A nanobody against a Streptomyces nickel-type superoxide dismutase maturation protease

How does a small binder hold a surface that mixes opposite charges with nonpolar side chains? That was the problem posed by this site on the nickel-type superoxide dismutase maturation protease of an unclassified Streptomyces. A glutamate, an arginine and a tryptophan lay on strands, beside a short helix and proline-bearing loops. Burying such charges costs them their water, which a binder must repay with well-placed partners.

The target sequence, possibly one domain of the protein: MVENRRPRKQFGVVEVTGPSMTPTLNHGDQVLVRYGAGIRPGDVVVLRHPFQQDLLVIKRAVERRPGGCWWVLGDNPYNETGDSTVYGPVPDELVLATAVLRFRPREEHQRSLRARLSWAVSALRPLWADASASSRLRAR

The starting nanobody: QVQLVESGGGLVQVGGSLRLSCVVSGSTLSNFAIGWYRQAPGKRREMVADITVRGTTYYAGSVKGRFTISRDNAKKTSYLQMNNVKPEDTGVYYCRLFRSYGYWGQGTQVTVSS

The two are predicted to dock like this:
């Protein structure tokens, strides 16, 4: 679940809730998203839930499907629901944005300047189209 | 260990029918979607049909109205009924269990003769 504010410059920040994109995205991660971008296989995307369209979710757009749709999956290998395996392919008009970077919030009580600098350097992670998501299928 | 085994492939005449089966071992079916894919010589593997956890089906445009995907969770089996087959249906047919990023079978050859 993510916050849906869209900035006028076609970028926004959403907060990840829930475990479906673990380990790629953890609960509490903040994600820089780009609205209106073209979608490629492997992109992490923000979309409106097909059955509850005021609910935003974040999933990986794994495969293009007929009729201008994407098959989306959560990255968590133990997540059993919440993606196309439940609601089927997602029409393009429900896919709002691609994720480009994640920011992982610092834990409370980090006490030293050194710890804060270490967090700042490691907190950002690009979320480029990840070919390994499609290659995590059984060997082919 | 999860294994998928396709069967029922073979030679079929244009306009004929063929039923493919995919038996899953090492996993239940009831919590997972299942897909059928095919790969023709010189082409990428393509989606043919999906069936969701709740039984909703989706088809590639080229097979819609001719093919039917189904599942029998008690038998841990998915079926692909292929009717009115065409030469372009020739290829290796794979089933996929959407558990994690997916498990695949070894494939079963379907050859449509004119």
């Amino acid at each position: 679940m993510v916050e849906n504010r869209r900035p006028r410059k076609q970028f926004g920040v959403v907060e990840v809730t829930g475990p479906s994109m673990t380990p790629t995205l953890n609960h509490g991660d903040q994600v820089l998203v780009r609205y209106g971008a073209g979608i490629r296989p492997g992109d992490v995307v923000v979309l409106r839930h097909p059955f509850q369209q005021d609910l935003l979710v974040i999933k990986r757009a794994v495969e293009r499907r007929p009729g201008g749709c994407w098959w989306v999956l959560g990255d968590n290998p133990y997540n059993e629901t919440g993606d196309s395996t439940v609601y089927g392919p997602v029409p393009d008009e429900l896919v709002l944005a691609t994720a480009v970077l994640r920011f992982r919030p610092r834990e409370e009580h980090q006490r030293s300047l050194r710890a804060r600098l270490s967090w700042a350097v490691s907190a950002l992670r690009p979320l480029w189209a990840d070919a390994s998501a499609s290659s995590r299928l059984r060997a082919r | 260990q999860v294994q998928l085994v396709e069967s029922g492939g073979g030679l079929v005449q244009v306009g004929g029918s063929l039923r493919l089966s995919c038996v899953v071992s090492g996993s239940t079916l009831s919590n997972f979607a299942i897909g059928w894919y095919r790969q023709a010589p010189g082409k990428r593997r393509e989606m043919v049909a999906d069936i969701t956890v709740r039984g909703t089906t989706y088809y590639a445009g080229s097979v819609k109205g001719r093919f039917t995907i189904s599942r029998d969770n008690a038998k841990k089996t998915s079926y692909l009924q292929m009717n009115n087959v065409k030469p372009e249906d020739t290829g290796v047919y794979y089933c996929r269990l959407f558990r994690s990023y997916g498990y695949w079978g070894q494939g079963t050859q379907v050859t449509v003769s004119s």

Residues are numbered sequentially along each chain, not by an antibody scheme. All structures and binding effects here were computed rather than measured, and they may be mistaken. Each step mutated the best design so far, which we will call the template.

Step 1. We began with A33V in CDR1, where the binder's alanine rested against Thr85 of the target's short helix. The variant was predicted to bind far less avidly than the template. No reliable complex emerged, so valine's contacts were unknown. Its extra methyl groups may have found no room beside Thr85.

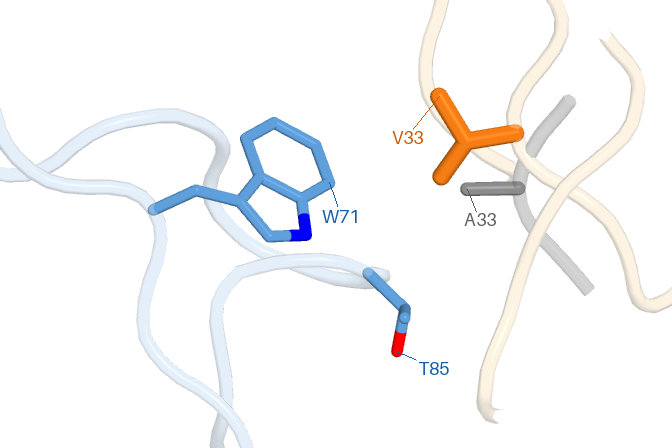
A33V beside target Trp71 and Thr85, with the old side chain gray, the new one orange and target residues blue, as in all close-ups. In every panel, a dashed line is a polar contact in that particular model; a bond that most other predictions lack is treated as absent in the text.

Step 2. R96K/S100Y changed CDR3. Arg96 formed a salt bridge with the target's Glu63 and touched Leu137, with the like charge of Arg65 nearby; Ser100 lay against target Pro77 and hydrogen-bonded to its backbone. Introduced together, the mutations were a large predicted setback. The binder could not be placed with confidence. Lysine's shorter reach or tyrosine's bulk could have been responsible.

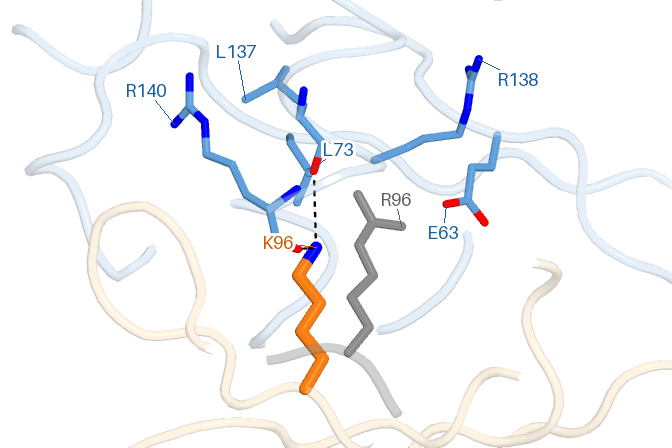
R96K with target Glu63, Leu73, Leu137, Arg138 and Arg140.

Step 3. T56M replaced a CDR2 threonine that had no consistent contact with the target. When binding was modelled, the variant bound more strongly and became the template. Met56 lay against the target's Tyr87. A long, flexible, nonpolar side chain probably reached aromatic surface that threonine could not.

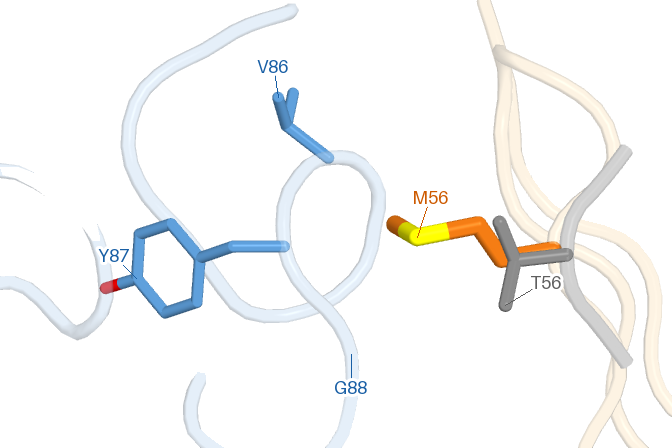
T56M near target Val86, Tyr87 and Gly88.

Step 4. D50G/M56L altered that methionine, which touched target Tyr87, along with CDR2's Asp50, which paired with the target's Arg65 and leaned on Trp71. This variant was expected to bind much less avidly than the template. It had no dependable binding geometry. Removing the arginine's counter-charge was a plausible cause, though branched leucine may also have fitted poorly.

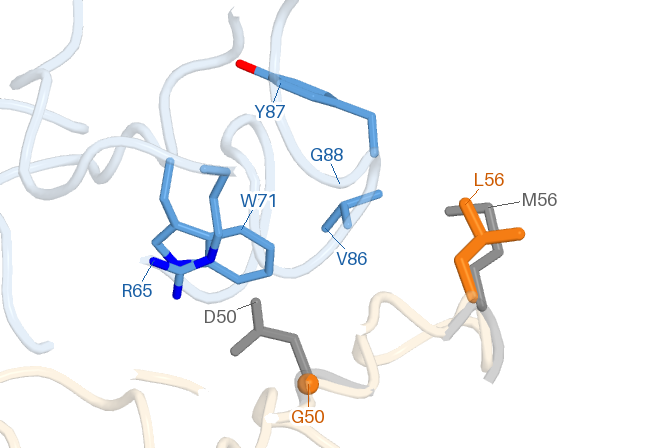
D50G/M56L laid onto the template's pose, with target Arg65, Trp71 and Tyr87.

Step 5. D50E/T52L lengthened two CDR2 side chains: Asp50, with its salt bridge to target Arg65 and contact with Trp71, and Thr52, which only grazed the target's Ser84, Thr85, Val86 and Gly88. The pair was a severe setback for computed binding. No trustworthy pose was found. The negative charge had been kept, so crowding at either position was a reasonable suspicion.

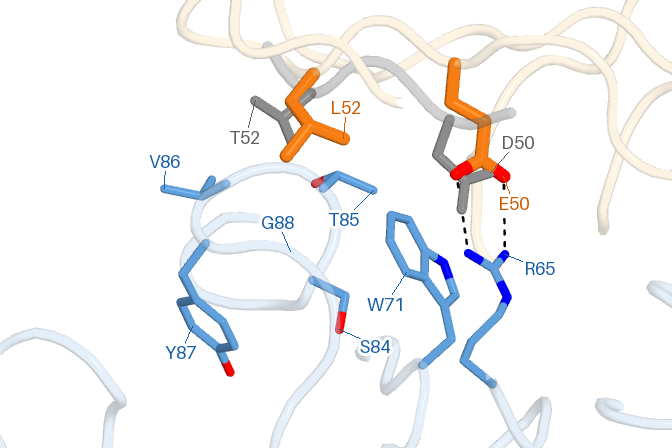
D50E/T52L with target Arg65, Trp71 and the stretch from Ser84 to Gly88.

Step 6. R99S shortened a CDR3 arginine that made no lasting target contact. The variant was predicted to bind about as strongly as the template, which stayed in place. Ser99 brushed the target's Leu73, while binder Phe98 lost contact with Thr85 and binder Ser100 no longer lay against Pro77. The arginine seemed dispensable.

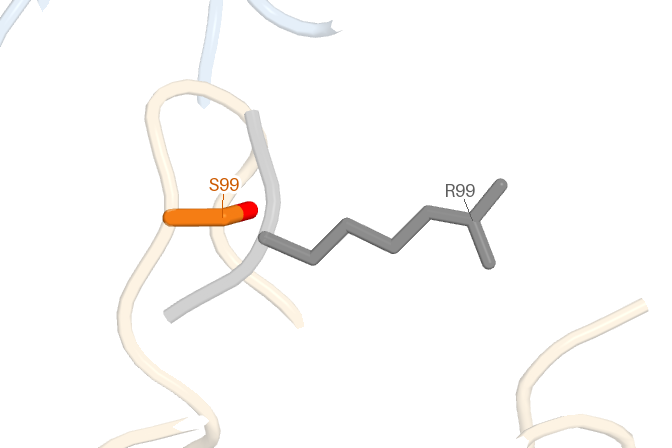
R99S, with no target residue near enough to be drawn.

Step 7. D50W/Y101W installed two tryptophans. Asp50 was engaged with the target's Arg65 and Trp71, and in this template CDR3's Tyr101 rested on target Arg138. The variant was predicted to be a far less avid binder. Its placement was too uncertain to assign contacts. An indole at position 50 would both add bulk and abolish the salt bridge, but Trp101 may have contributed.

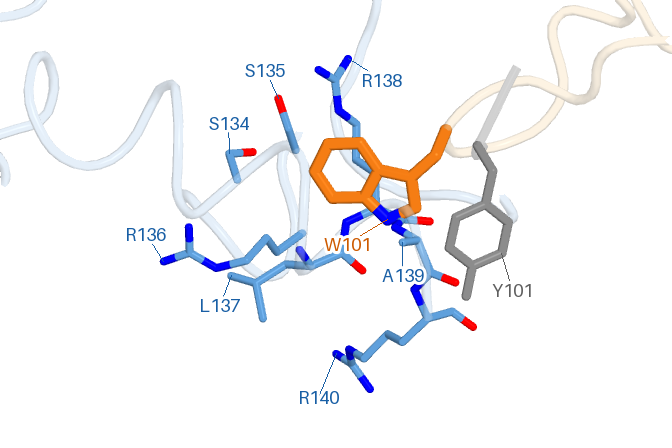
D50W/Y101W laid onto the template's pose, showing Y101W beside target Ser134 to Arg140.

Step 8. R54P exchanged a CDR2 arginine without a regular target partner. Introduced into this binder, it improved predicted binding and was carried forward. Pro54 nestled against Val86 on the target's helix. The ring offered a compact nonpolar surface, and it may also have stiffened the loop next to binder Val53, whose backbone hydrogen-bonded to that of target Thr85.

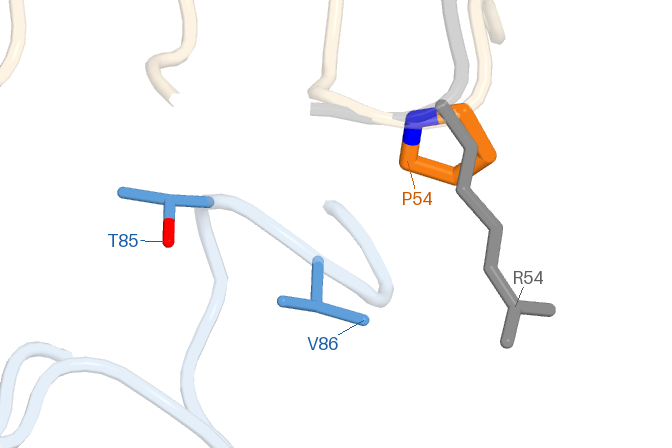
R54P beside target Thr85 and Val86.

Step 9. Y58D/F98Y changed two aromatics. CDR2's Tyr58 covered the target's Gly88 and Pro89, and CDR3's Phe98 touched Trp71 and Thr85. In the calculation, the variant bound far less strongly than the template. Tyr98 kept phenylalanine's contacts and added a hydrogen bond to target Arg65, whereas Asp58 scarcely reached Pro89. Losing the ring over that proline looked the likelier cause, since a small carboxylate is a poor match for nonpolar surface.

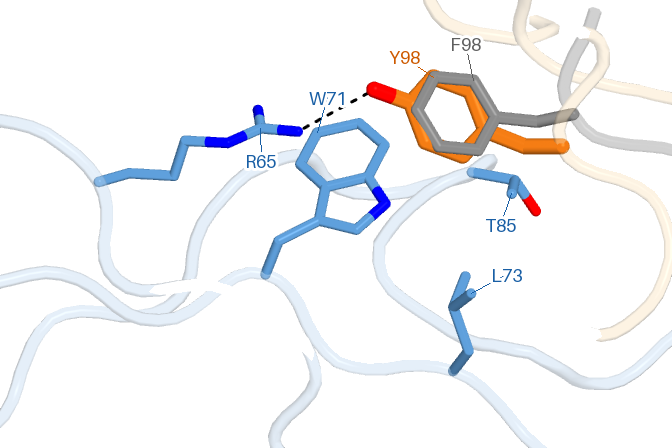
F98Y with target Arg65, Trp71, Leu73 and Thr85.

Step 10. Y58V/Y103W replaced the tyrosine over target Gly88 and Pro89, and a CDR3 tyrosine with no persistent contact. This variant was expected to bind far less avidly than the template. No convincing complex was obtained. Valine is nonpolar but may have been too short to stand in for a flat ring, although the effect of Trp103 could not be separated.

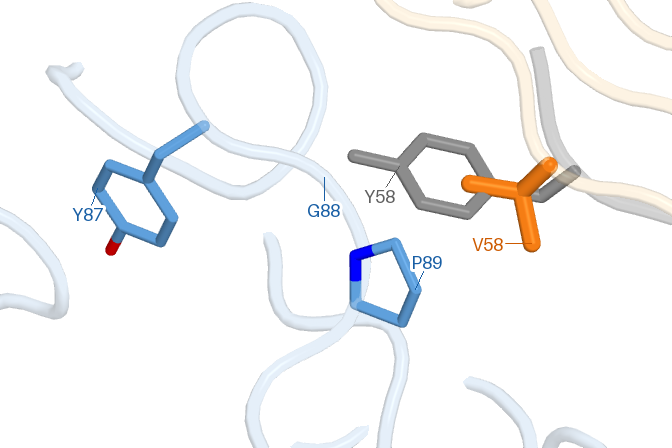
Y58V near target Tyr87, Gly88 and Pro89.

Step 11. F98Y/R99S combined two mutations seen earlier, at the phenylalanine touching target Trp71 and Thr85 and the unengaged arginine beside it. Together they were an improvement in predicted binding and gave the new template. Tyr98 stayed on Trp71, left Thr85 and hydrogen-bonded to target Arg65. Ser99 skimmed the target's Leu137, and binder Arg96 gained a hydrogen bond to that leucine's backbone. Because R99S alone had been neutral on an earlier template, the new hydroxyl was the likelier source of the gain, which also pointed to Y58D as the liability in step 9.

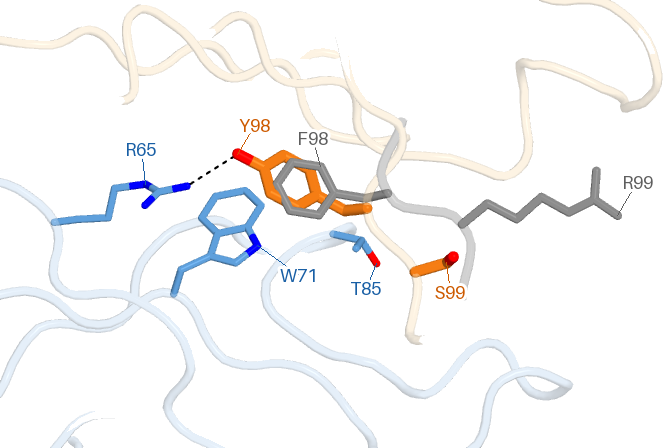
F98Y/R99S with target Arg65, Trp71 and Thr85.

Step 12. R96K now came alone, replacing the arginine that paired with target Glu63 and bonded to the Leu137 backbone. Modelled against the target, the variant bound less strongly than the template. Lys96 bonded to the backbones of target Leu137 and Arg138 and touched Arg138, as did binder Trp104, but the salt bridge was gone. Binder Tyr101 also lost a hydrogen bond to target Tyr78. Positive charge alone apparently could not replace arginine's reach and broad guanidinium group.

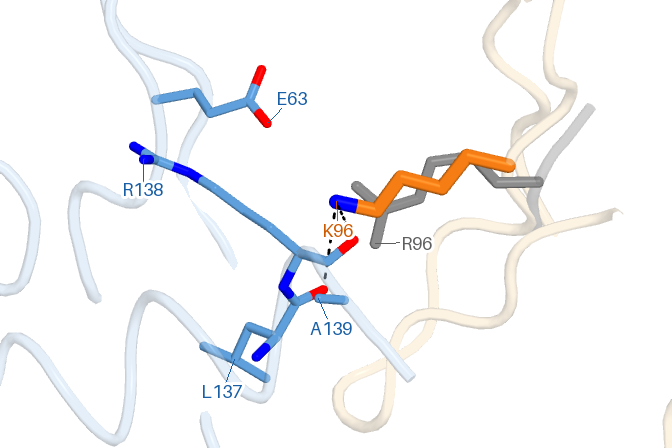
R96K with target Glu63, Leu137, Arg138 and Ala139.

Step 13. T52I substituted the CDR2 threonine that rested on the target's Thr85. The variant was predicted to bind much less avidly than the template. The nanobody adopted a different pose, with Ile52 against target Pro89. A modest increase in size, or the loss of the hydroxyl, may have been enough to disturb the fit along the helix.

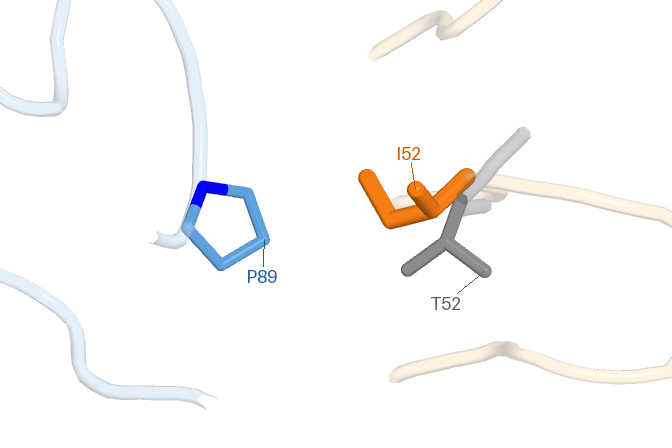
T52I near target Pro89, with the old binder laid onto the new pose.

Step 14. R96E/G102Y reversed the charge that engaged target Glu63 and the Leu137 backbone, and enlarged a CDR3 glycine in faint contact with target Arg136. The combination was a major setback for predicted binding. Glu96 formed a salt bridge with the target's Arg140 instead, and Tyr102 lay on Arg136 and Leu137. These contacts may have been poor compensation for abandoning Glu63, though replacing glycine could also have strained the loop.

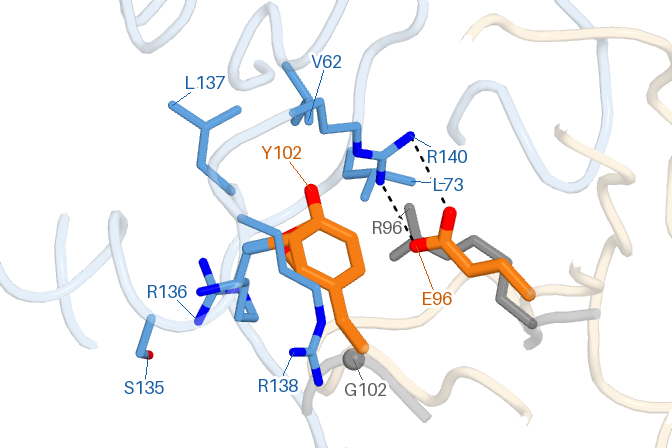
R96E/G102Y with target Leu73, Arg136, Leu137 and Arg140.

Step 15. D50E/Y98K changed two binder residues that both touched target Trp71 and bonded to Arg65, one by salt bridge and one by hydrogen bond. The variant's computed binding was far weaker than the template's. Glu50 retained aspartate's contacts. Lys98 touched Trp71 and Leu137 and paired with Glu63, but brought positive charge close to Arg65. Binder Ala33 gained contact with Trp71, while framework Tyr37 and Met47 lost their hold on Arg65, and Ser100 stopped leaning on target Pro77. Disrupting the arginine's surroundings probably outweighed the added salt bridge.

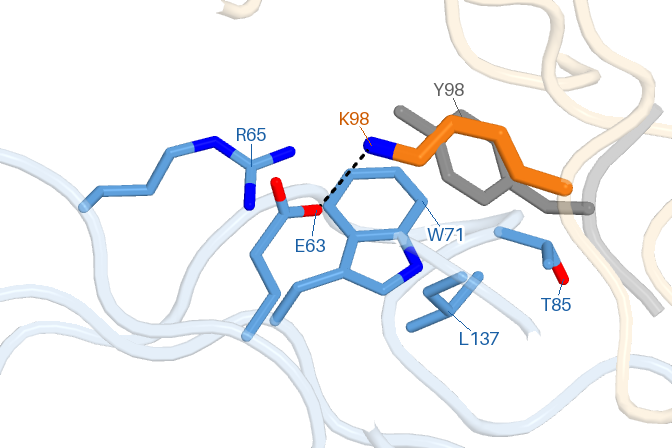
Y98K with target Glu63, Arg65, Trp71 and Leu137.

Step 16. V53I/Y101R altered CDR2's Val53, joined backbone to backbone with target Thr85, and Tyr101, which touched target Pro77 and hydrogen-bonded to Tyr78. The variant was expected to bind more avidly and became the template. Ile53 kept the backbone bond and added nonpolar contact with Thr85. Arg101 still touched Pro77 but made no bond to Tyr78. Binder Arg96 lost its bond to Leu137, and binder Ser100 no longer lay against Pro77. Fuller coverage of Thr85 may have helped, but neither mutation was tried alone.

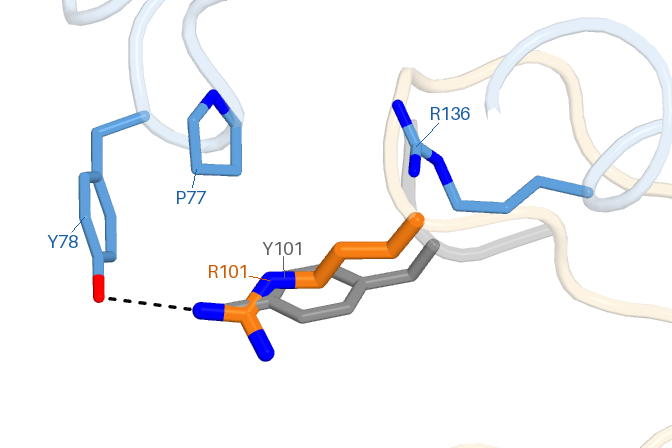
Y101R with target Pro77, Tyr78 and Arg136.

Step 17. Y58R/R101G replaced the tyrosine on the target's Gly88 and Pro89 and the arginine on its Pro77. Introduced into this binder, the pair sharply reduced predicted binding. No credible pose remained. Either proline could have lost its cover, and the result matched the other variants lacking Tyr58.

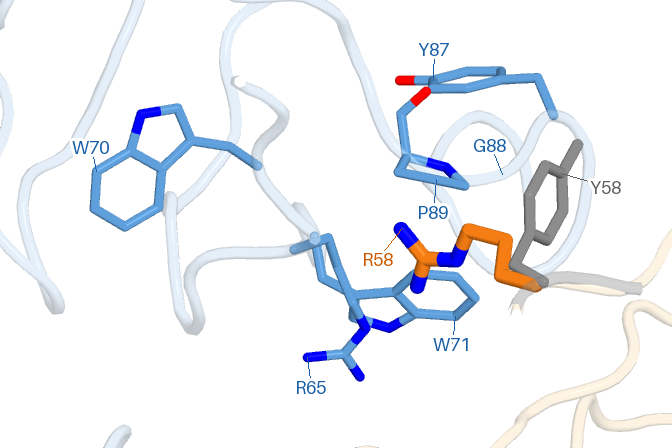
Y58R laid onto the template's pose, with target Arg65, Trp71, Gly88 and Pro89.

Step 18. T52M put a flexible side chain in place of the threonine against target Thr85. The variant was predicted to bind far less strongly than the template. Met52 touched both Thr85 and Trp71, binder Arg45 met target Arg140, and binder Arg96 regained its bond to Leu137. These contacts did not explain the loss, although every replacement tried at position 52 had been larger and lacked the hydroxyl.

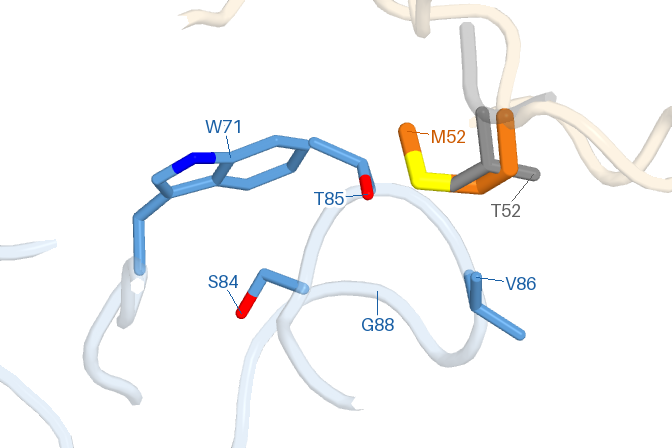
T52M with target Trp71, Ser84, Thr85 and Val86.

The best design overall came from step 16 and carried V53I/R54P/T56M/F98Y/R99S/Y101R. It had a confidently modelled interface and was predicted to bind far better than the starting nanobody.

Its sequence: QVQLVESGGGLVQVGGSLRLSCVVSGSTLSNFAIGWYRQAPGKRREMVADITIPGMTYYAGSVKGRFTISRDNAKKTSYLQMNNVKPEDTGVYYCRLYSSRGYWGQGTQVTVSS

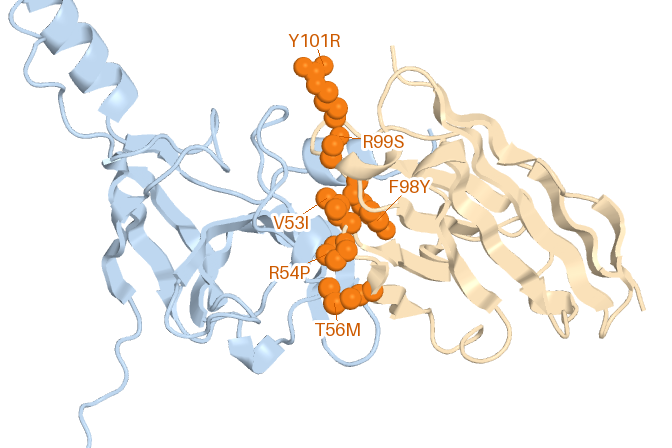
The final complex, with the target pale blue, the binder pale orange and the side chains changed from the start as orange spheres.

What, then, did this target want? At its charged strands, the predictions favored a close-fitting polar network. Target Arg65 was met by the binder's Asp50, Tyr37 and Tyr98, with Met47 alongside. Tyr37 also bonded to Glu63, while Asp50 and Tyr98 rested on Trp71. Arginine was preferred to lysine at position 96, although its salt bridge was not among the final model's contacts.

Around the target's helix, the predictions favored small residues at binder positions 33 and 52, against Thr85, and nonpolar ones further along CDR2: Ile53 with its backbone bond to Thr85, Pro54 on Val86, and Met56 on Tyr87 and Phe51. Binder Tyr58 supplied a flat ring over Gly88 and Pro89, and in CDR3, Ser100 bonded to the target's Asp75 backbone while Arg101 touched Pro77.

The predictions argued against enlarging positions 33 or 52, replacing Arg96, or adding positive charge beside target Arg65. They also favored keeping Asp50 and Tyr58, though those were only ever changed alongside another residue. The clearest predicted gains came from giving idle CDR2 positions a nonpolar contact while leaving the established ones intact.